Nanobody design against a Branchiostoma sodium/calcium exchanger regulatory protein

A tryptophan is the landmark of this site on sodium/calcium exchanger regulatory protein 1-like from Branchiostoma. It sits on a strand, in a site that mixes hydrophobic helices with charged strand residues. The binder is a 121-residue nanobody, numbered sequentially rather than by an antibody scheme. All structures and binding changes here are computed, and none is measured in the lab.

Target sequence: MAGNNIAGKWKLHHNEGFEEFLEEMGAPYLARKAVGKSHPTQEIVINGDHVTIKFISMLMTREINFTIGQEFETEWSGQKNKAMARWEDGKLVMTETGARGKSTTSRYVDEDGMLQMVITSPKGLVCKRVFKKK

Starting nanobody: QVQLVESGGGLVQAGGSLRLSCAASGFTVRNVAMYWYRQAPGKEREWVAAISGSGGSTRYADSVKGRFTISRDNAKNTVYLQMNSLKPEDTAVYYCNVYDANGFSRPDSYWGQGTQVTVSA

Backbone model:
């Protein structure tokens, strides 16, 4: 049941430690305090080794496309990062390396059917974003 | 794509007033929190004001409380900063900002090009 069960449409249920992660990443105070009121949708499509992840908010839809094991580029707030994703123990694990260092994001569905998005910051902070199936 | 364009800056004497505008395109300012920041020469960019998505909540840096008012016109998709009782220390480039906390593993923010405000003694 590992791997492909992260595909689908997911709505943010809650965050754990995300404000602290945003602080490390340089987000301003009021933006950090507003995150608890935001419930974006994450849509994940998996076609063999090709993965598309789409984030949908009131602001905009953001999309990344990548192939497992192949380096790709992401861009956040004008800063380019090197990224690569692989399957590890049934989880989709993405690393992104940029000006603030390396972060790791893992995605998997837990025993309750919730999509866990676990982020480890460059300084080693661990936060979770937890999504419910739509 | 998200675009923010500030205008309304200029040269003004201390005690004067200016109104800055931030015209948004590529998204609707309705129901999205919007921010003003400023950056004086040689200093880091600092937060000035924020308005909630509903428009019912506004917040200000201590240095501008009582003098500055942030507002929004949803029909024009524009955010304003009314600046009264200006002081020389308000001299800065003023930036409009929207912040997307929706990001994957990193925060994502969008900034305008800025508008210069210069307050002479």
């Amino acid at each position: 049941m590992a791997g492909n069960n992260i595909a689908g449409k997911w709505k943010l249920h809650h965050n754990e430690g995300f404000e602290e992660f945003l602080e490390e990443m340089g987000a301003p105070y009021l933006a950090r305090k507003a995150v608890g009121k935001s419930h974006p949708t994450q849509e994940i499509v998996i076609n063999g080794d090709h993965v598309t992840i789409k984030f949908i908010s009131m602001l905009m839809t953001r999309e990344i496309n990548f192939t497992i094991g192949q380096e790709f580029e992401t861009e956040w707030s004008g800063q380019k990062n090197k990224a690569m994703a692989r399957w590890e123990d049934g989880k989709l694990v993405m690393t992104e390396t940029g000006a603030r260092g390396k972060s790791t994001t893992s995605r998997y569905v837990d025993e309750d059917g919730m999509l866990q998005m676990v982020i480890t910051s460059p300084k080693g902070l661990v936060c979770k974003r937890v999504f419910k199936k739509k | 794509q998200v675009q923010l364009v500030e205008s309304g800056g200029g040269l003004v004497q201390a005690g004067g007033s200016l109104r800055l505008s931030c015209a948004a395109s590529g998204f609707t300012v309705r129901n999205v929190a919007m921010y003003w920041y400023r950056q004086a020469p040689g200093k880091e960019r600092e937060w000035v004001a924020a308005i909630s998505g509903s428009g019912g909540s506004t917040r200000y840096a201590d240095s501008v409380k009582g003098r500055f008012t942030i507002s929004r016109d949803n029909a024009k998709n524009t955010v304003y900063l009314q600046m009264n009782s200006l002081k020389p220390e308000d001299t800065a480039v003023y930036y409009c900002n929207v912040y997307d906390a929706n990001g994957f593993s990193r925060p994502d923010s969008y900034w305008g090009q800025g508008t210069q405000v210069t307050v002479s003694a």

The starting design binds mainly through CDR3, whose Phe104, Arg106 and Asp108 surround that tryptophan, the target's Trp76. Each step mutates the running best, which changes only where stated.

Step 1. With Tyr35 to Ser in CDR1, plus Asp100 to Asn and Ser105 to Ala in CDR3, predicted affinity is neither gained nor lost. Ser35 gives up the packing on target Leu30, while Asn100 still rests on target Leu59. Ala105 cannot hydrogen-bond to target Glu96, which pairs with binder Arg106 instead. These changes may be minor or may offset one another.

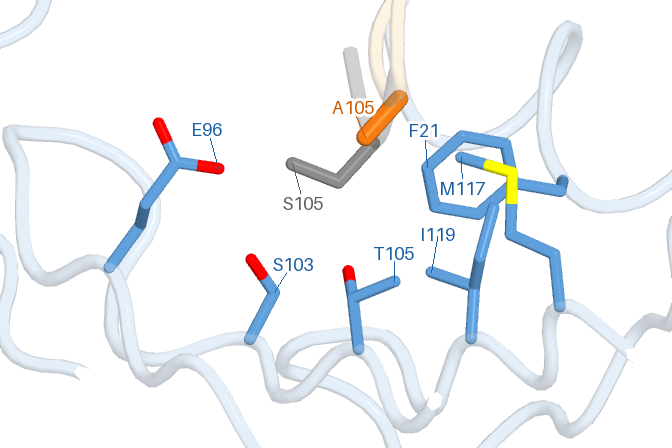
Ser105 to Ala near target Glu96 and Thr105, with the old side chain gray, the new one orange and target residues blue. Only one of the repeated predictions is pictured each time, with dashes for its possible hydrogen bonds; the discussion ignores those that don't recur across predictions.

Step 2. Carrying Asp100 to Glu, the nanobody is predicted to bind about as well as the running best. The longer acid keeps target Leu59 and reaches a hydrogen bond with target Ser57. Elsewhere, binder Asp108 loses a hydrogen bond to target Ser77 and binder Tyr110 leaves Leu59, perhaps cancelling any benefit.

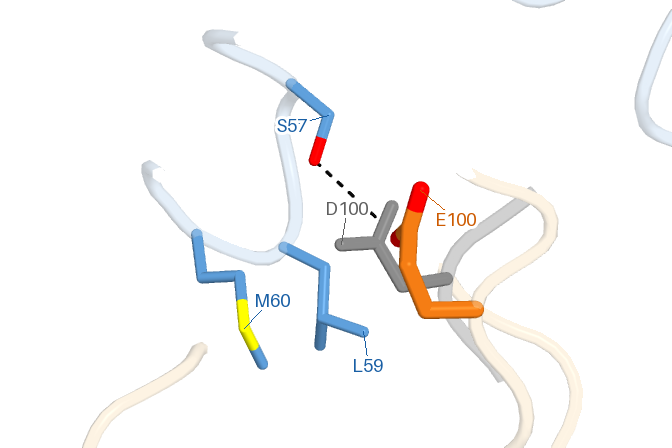
Asp100 to Glu with target Ser57, Leu59 and Met60.

Step 3. Val98 to Lys, Tyr99 to Lys and Asn102 to Val, all in CDR3, give binding predicted to be far looser. No reliable complex emerges. Tyr99 had covered the target's Ala27, Pro28 and Ala31, a nonpolar patch that probably suits lysine poorly, but the three mutations cannot be judged separately.

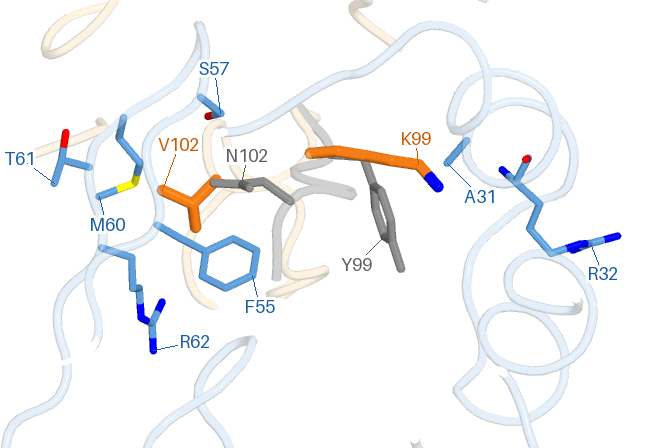
Asn102 to Val and Tyr99 to Lys, laid onto the earlier pose, near target Ala31, Arg32, Phe55 and Ser57.

Step 4. The variant with Arg106 to Glu shows a predicted affinity gain. Arginine lay against target Trp76 and hydrogen-bonded to target Ser103. Glutamate keeps Trp76 and adds packing on Met25, a hydrogen bond to Asn81 and a salt bridge with Arg100, all on the target. Removing a positive charge near Arg100 may help, despite the like charge of nearby target Glu96. This becomes the running best.

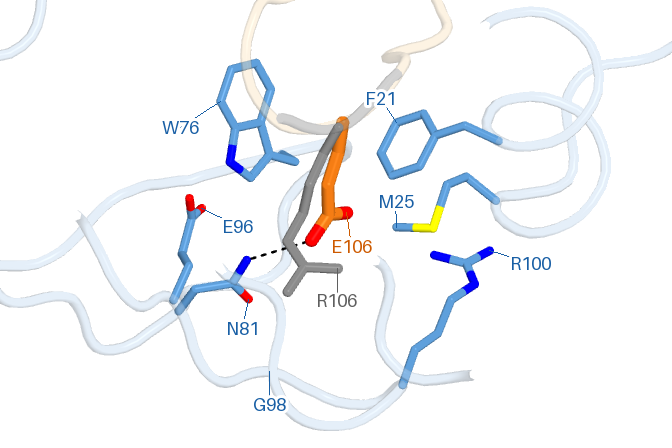
Arg106 to Glu among target Met25, Trp76, Asn81, Glu96 and Arg100.

Step 5. Ser109 to Glu, late in CDR3, leaves modelled engagement comparable to the running best. The backbone hydrogen bond to target Ser77 fades to a glancing contact, and the acid finds no partner, apparently at little cost.

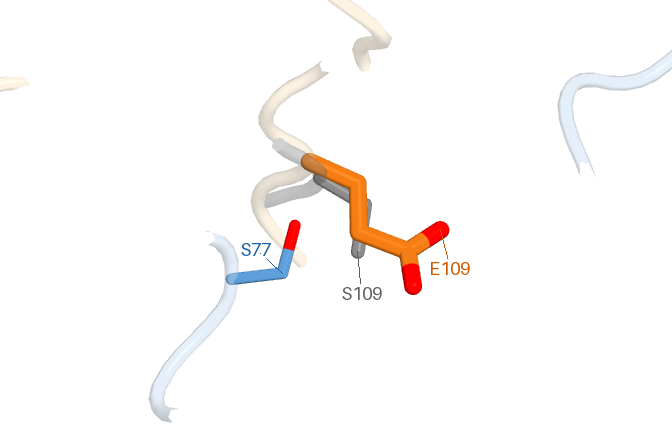
Ser109 to Glu beside target Ser77.

Step 6. If Gly103 to Ser, Ser105 to Pro and Ser109 to Glu are made together, binding is expected to be much poorer. The complex is too uncertain to supply contacts. Glu109 alone was tolerated, so suspicion falls on the other mutations or the combination, which may restrict the loop around the binder's bulky Phe104.

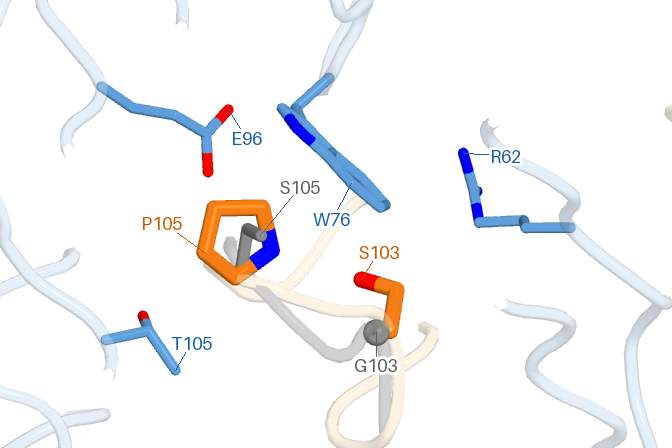
Ser105 to Pro and Gly103 to Ser near target Arg62, Trp76, Glu96 and Thr105.

Step 7. As a result of Glu106 to Asp, predicted affinity is lost. One methylene shorter, the side chain still touches target Trp76 but no longer reaches Met25, Asn81 or Arg100. A charge enclosed without its partners is the likely cost.

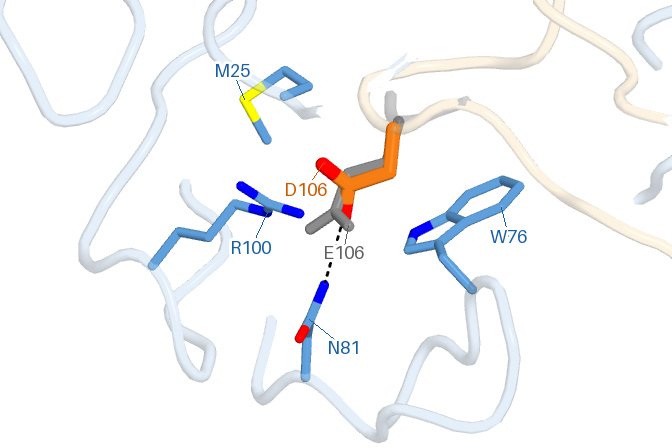
Glu106 to Asp with target Met25, Trp76, Asn81 and Arg100.

Step 8. With Asn31 to His in CDR1, the nanobody is predicted to bind no differently from the running best. Asparagine rested on target Met58, whereas histidine only brushes it, suggesting that this contact matters little.

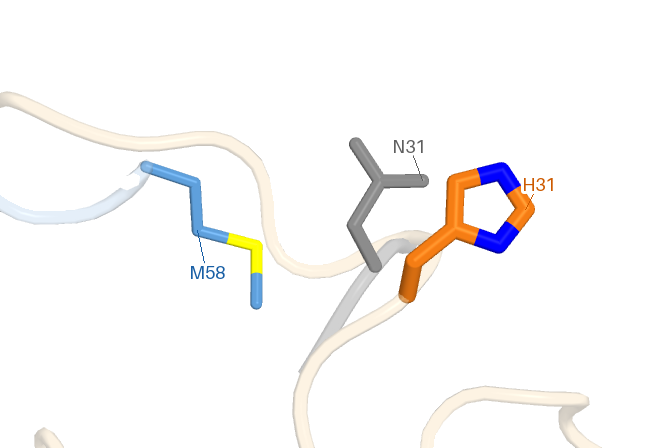
Asn31 to His beside target Met58.

Step 9. Tyr99 to Phe, Gly103 to Ser and Phe104 to Gly together give binding predicted to be tighter. Phe99 covers target Ala27 and Ala31 as well as Pro28, and Ser103 settles against target Trp76. Gly104 surrenders most of the ring's packing on the target's Phe55, Ile64, Trp76 and Met117, while binder Ala101 gains target Phe18. Losing the ring may let the loop seat better, though no single mutation can take the credit. All three carry forward into the running best.

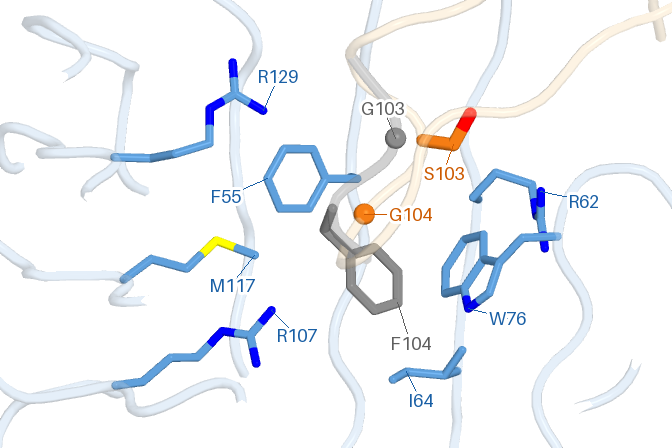
Phe104 to Gly and Gly103 to Ser near target Phe55, Ile64, Trp76 and Met117.

Step 10. The variant with Ser105 to Lys shows a predicted affinity loss. Lysine turns the hydrogen bond with target Glu96 into a salt bridge and adds packing on target Phe21 and Ile119. However, the binder's Phe99, Ala101 and Ser103 each lose a contact. A long, charged side chain in this largely hydrophobic pocket may displace the loop.

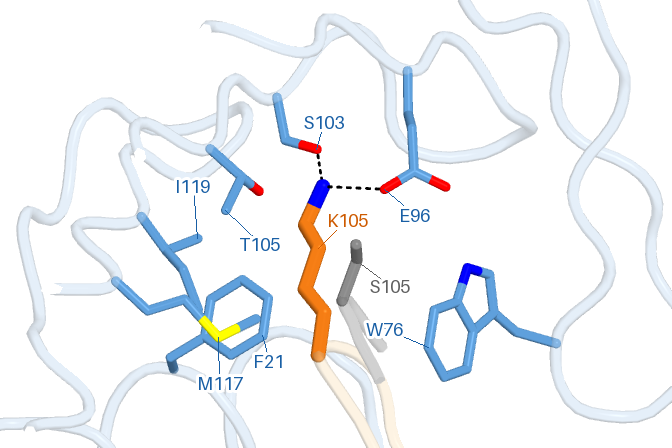
Ser105 to Lys among target Phe21, Trp76, Glu96 and Ile119.

Step 11. Glu106 to Leu has little effect on modelled engagement. Leucine retains target Trp76 but loses Met25 and the polar links to Asn81 and Arg100, so that salt bridge appears dispensable. Unlike aspartate, leucine leaves no charge unpaired and cannot repel target Glu96, which may explain why it is tolerated.

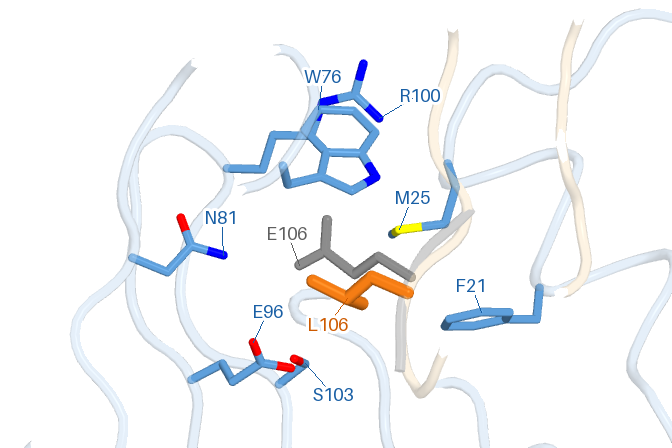
Glu106 to Leu with target Met25, Trp76, Asn81, Glu96 and Arg100.

Step 12. If Asn102 to Thr is made, binding is expected to be far poorer. Asparagine hydrogen-bonded to target Ser38 and Arg129 and lay against Pro40. Threonine keeps the Ser38 bond, holds Arg129 through the backbone and trades Pro40 for Val35, while binder residues 98, 100 and 101 lose contacts. Its branched side chain may distort the turn, but the contacts do not fully explain so large a drop.

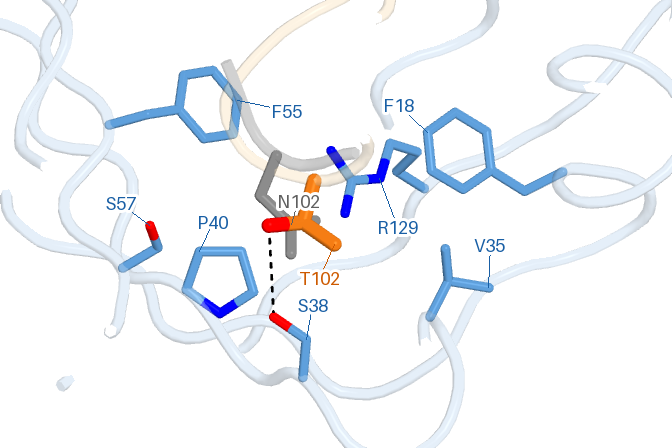
Asn102 to Thr near target Val35, Ser38, Pro40 and Arg129.

Step 13. Following Ser109 to His, predicted affinity falls. Histidine rests on target Pro28, and the backbone hydrogen bond to target Ser77 disappears. Glutamate lost that bond without penalty, so the ring's bulk or new position is the more plausible cause.

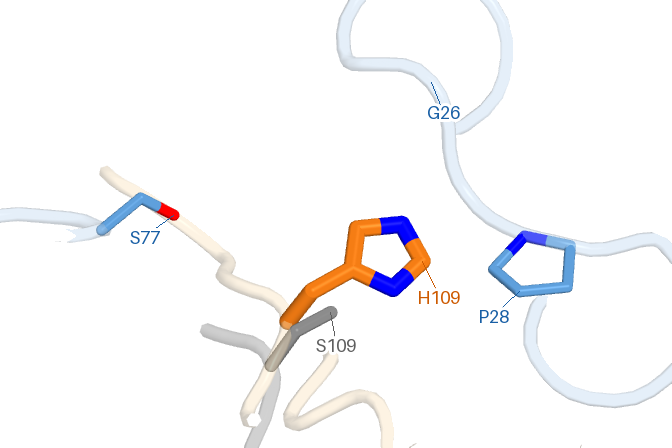
Ser109 to His near target Pro28 and Ser77.

Step 14. Carrying Asp108 to Trp, the nanobody is predicted to be a much weaker binder. Aspartate formed a salt bridge with target Arg62 and a hydrogen bond to the backbone of target Ser77. Tryptophan lies against the target's Arg62, Glu75 and Trp76 but makes neither bond, and other CDR3 contacts shift. Added bulk seems a poor substitute for this polar anchor.

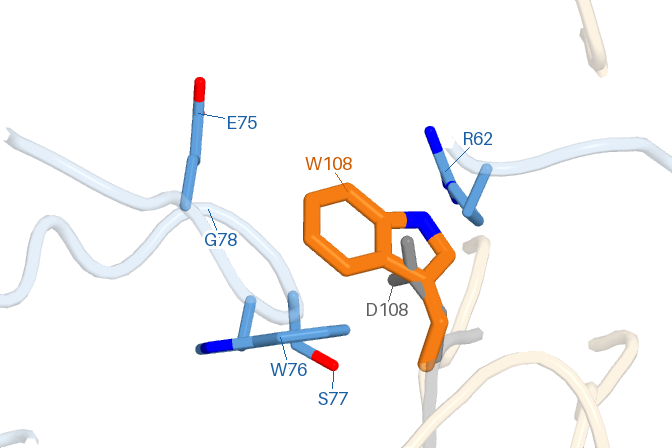
Asp108 to Trp with target Arg62, Glu75, Trp76 and Ser77.

Step 15. Ser105 to Pro, on its own, gives binding predicted to be tighter. Proline abandons the hydrogen bond to target Glu96 and nestles among the target's Phe55, Trp76, Thr105 and Ile119. Framework residues Tyr37 and Trp47 also reach target Pro28 and Leu30. The compact ring probably fills the pocket and stiffens the loop. The contrast with step 6 may reflect the freedom now offered by Gly104, although positions 99 and 109 also differ. Pro105 is kept.

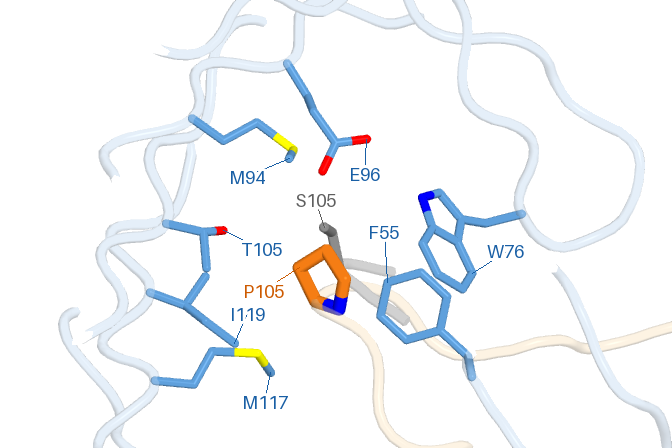
Ser105 to Pro among target Phe55, Trp76, Thr105 and Ile119.

The overall best is the step 15 design, with Phe99, Ser103, Gly104, Pro105 and Glu106. It has a confidently modelled interface and is predicted to bind far better than the start.

Final nanobody: QVQLVESGGGLVQAGGSLRLSCAASGFTVRNVAMYWYRQAPGKEREWVAAISGSGGSTRYADSVKGRFTISRDNAKNTVYLQMNSLKPEDTAVYYCNVFDANSGPEPDSYWGQGTQVTVSA

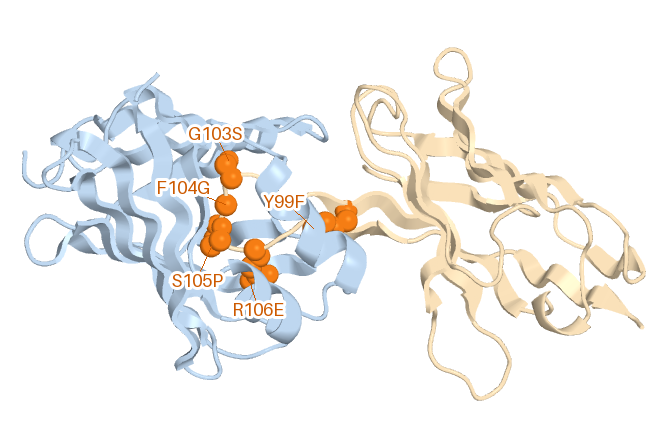
The final complex, with the target pale blue, the binder pale orange and side chains that differ from the start as orange spheres.

For this target, the predictions favor a compact CDR3 wrapped around Trp76. They favor an aromatic residue at binder position 99 against the target's Leu22, Ala27 and Ala31, and asparagine at 102. Ser103 and Gly104, tested as part of a group, end up hydrogen-bonding to the target's Thr41 and Gln42, and to Arg129, respectively. Alongside them, position 105 suits proline in the hydrophobic pocket. Position 106 suits glutamate, long enough to reach target Asn81, or uncharged leucine. Position 108 suits aspartate, paired with target Arg62. Binder positions 31 and 100 tolerate the modest changes tried.

The predictions argue against threonine at 102, lysine at 105, arginine or aspartate at 106, and rings such as tryptophan at 108 or histidine at 109. They favor proline at 105 only in the loop that also carries Gly104, and they suggest that a new contact is worth little if it unseats its neighbours.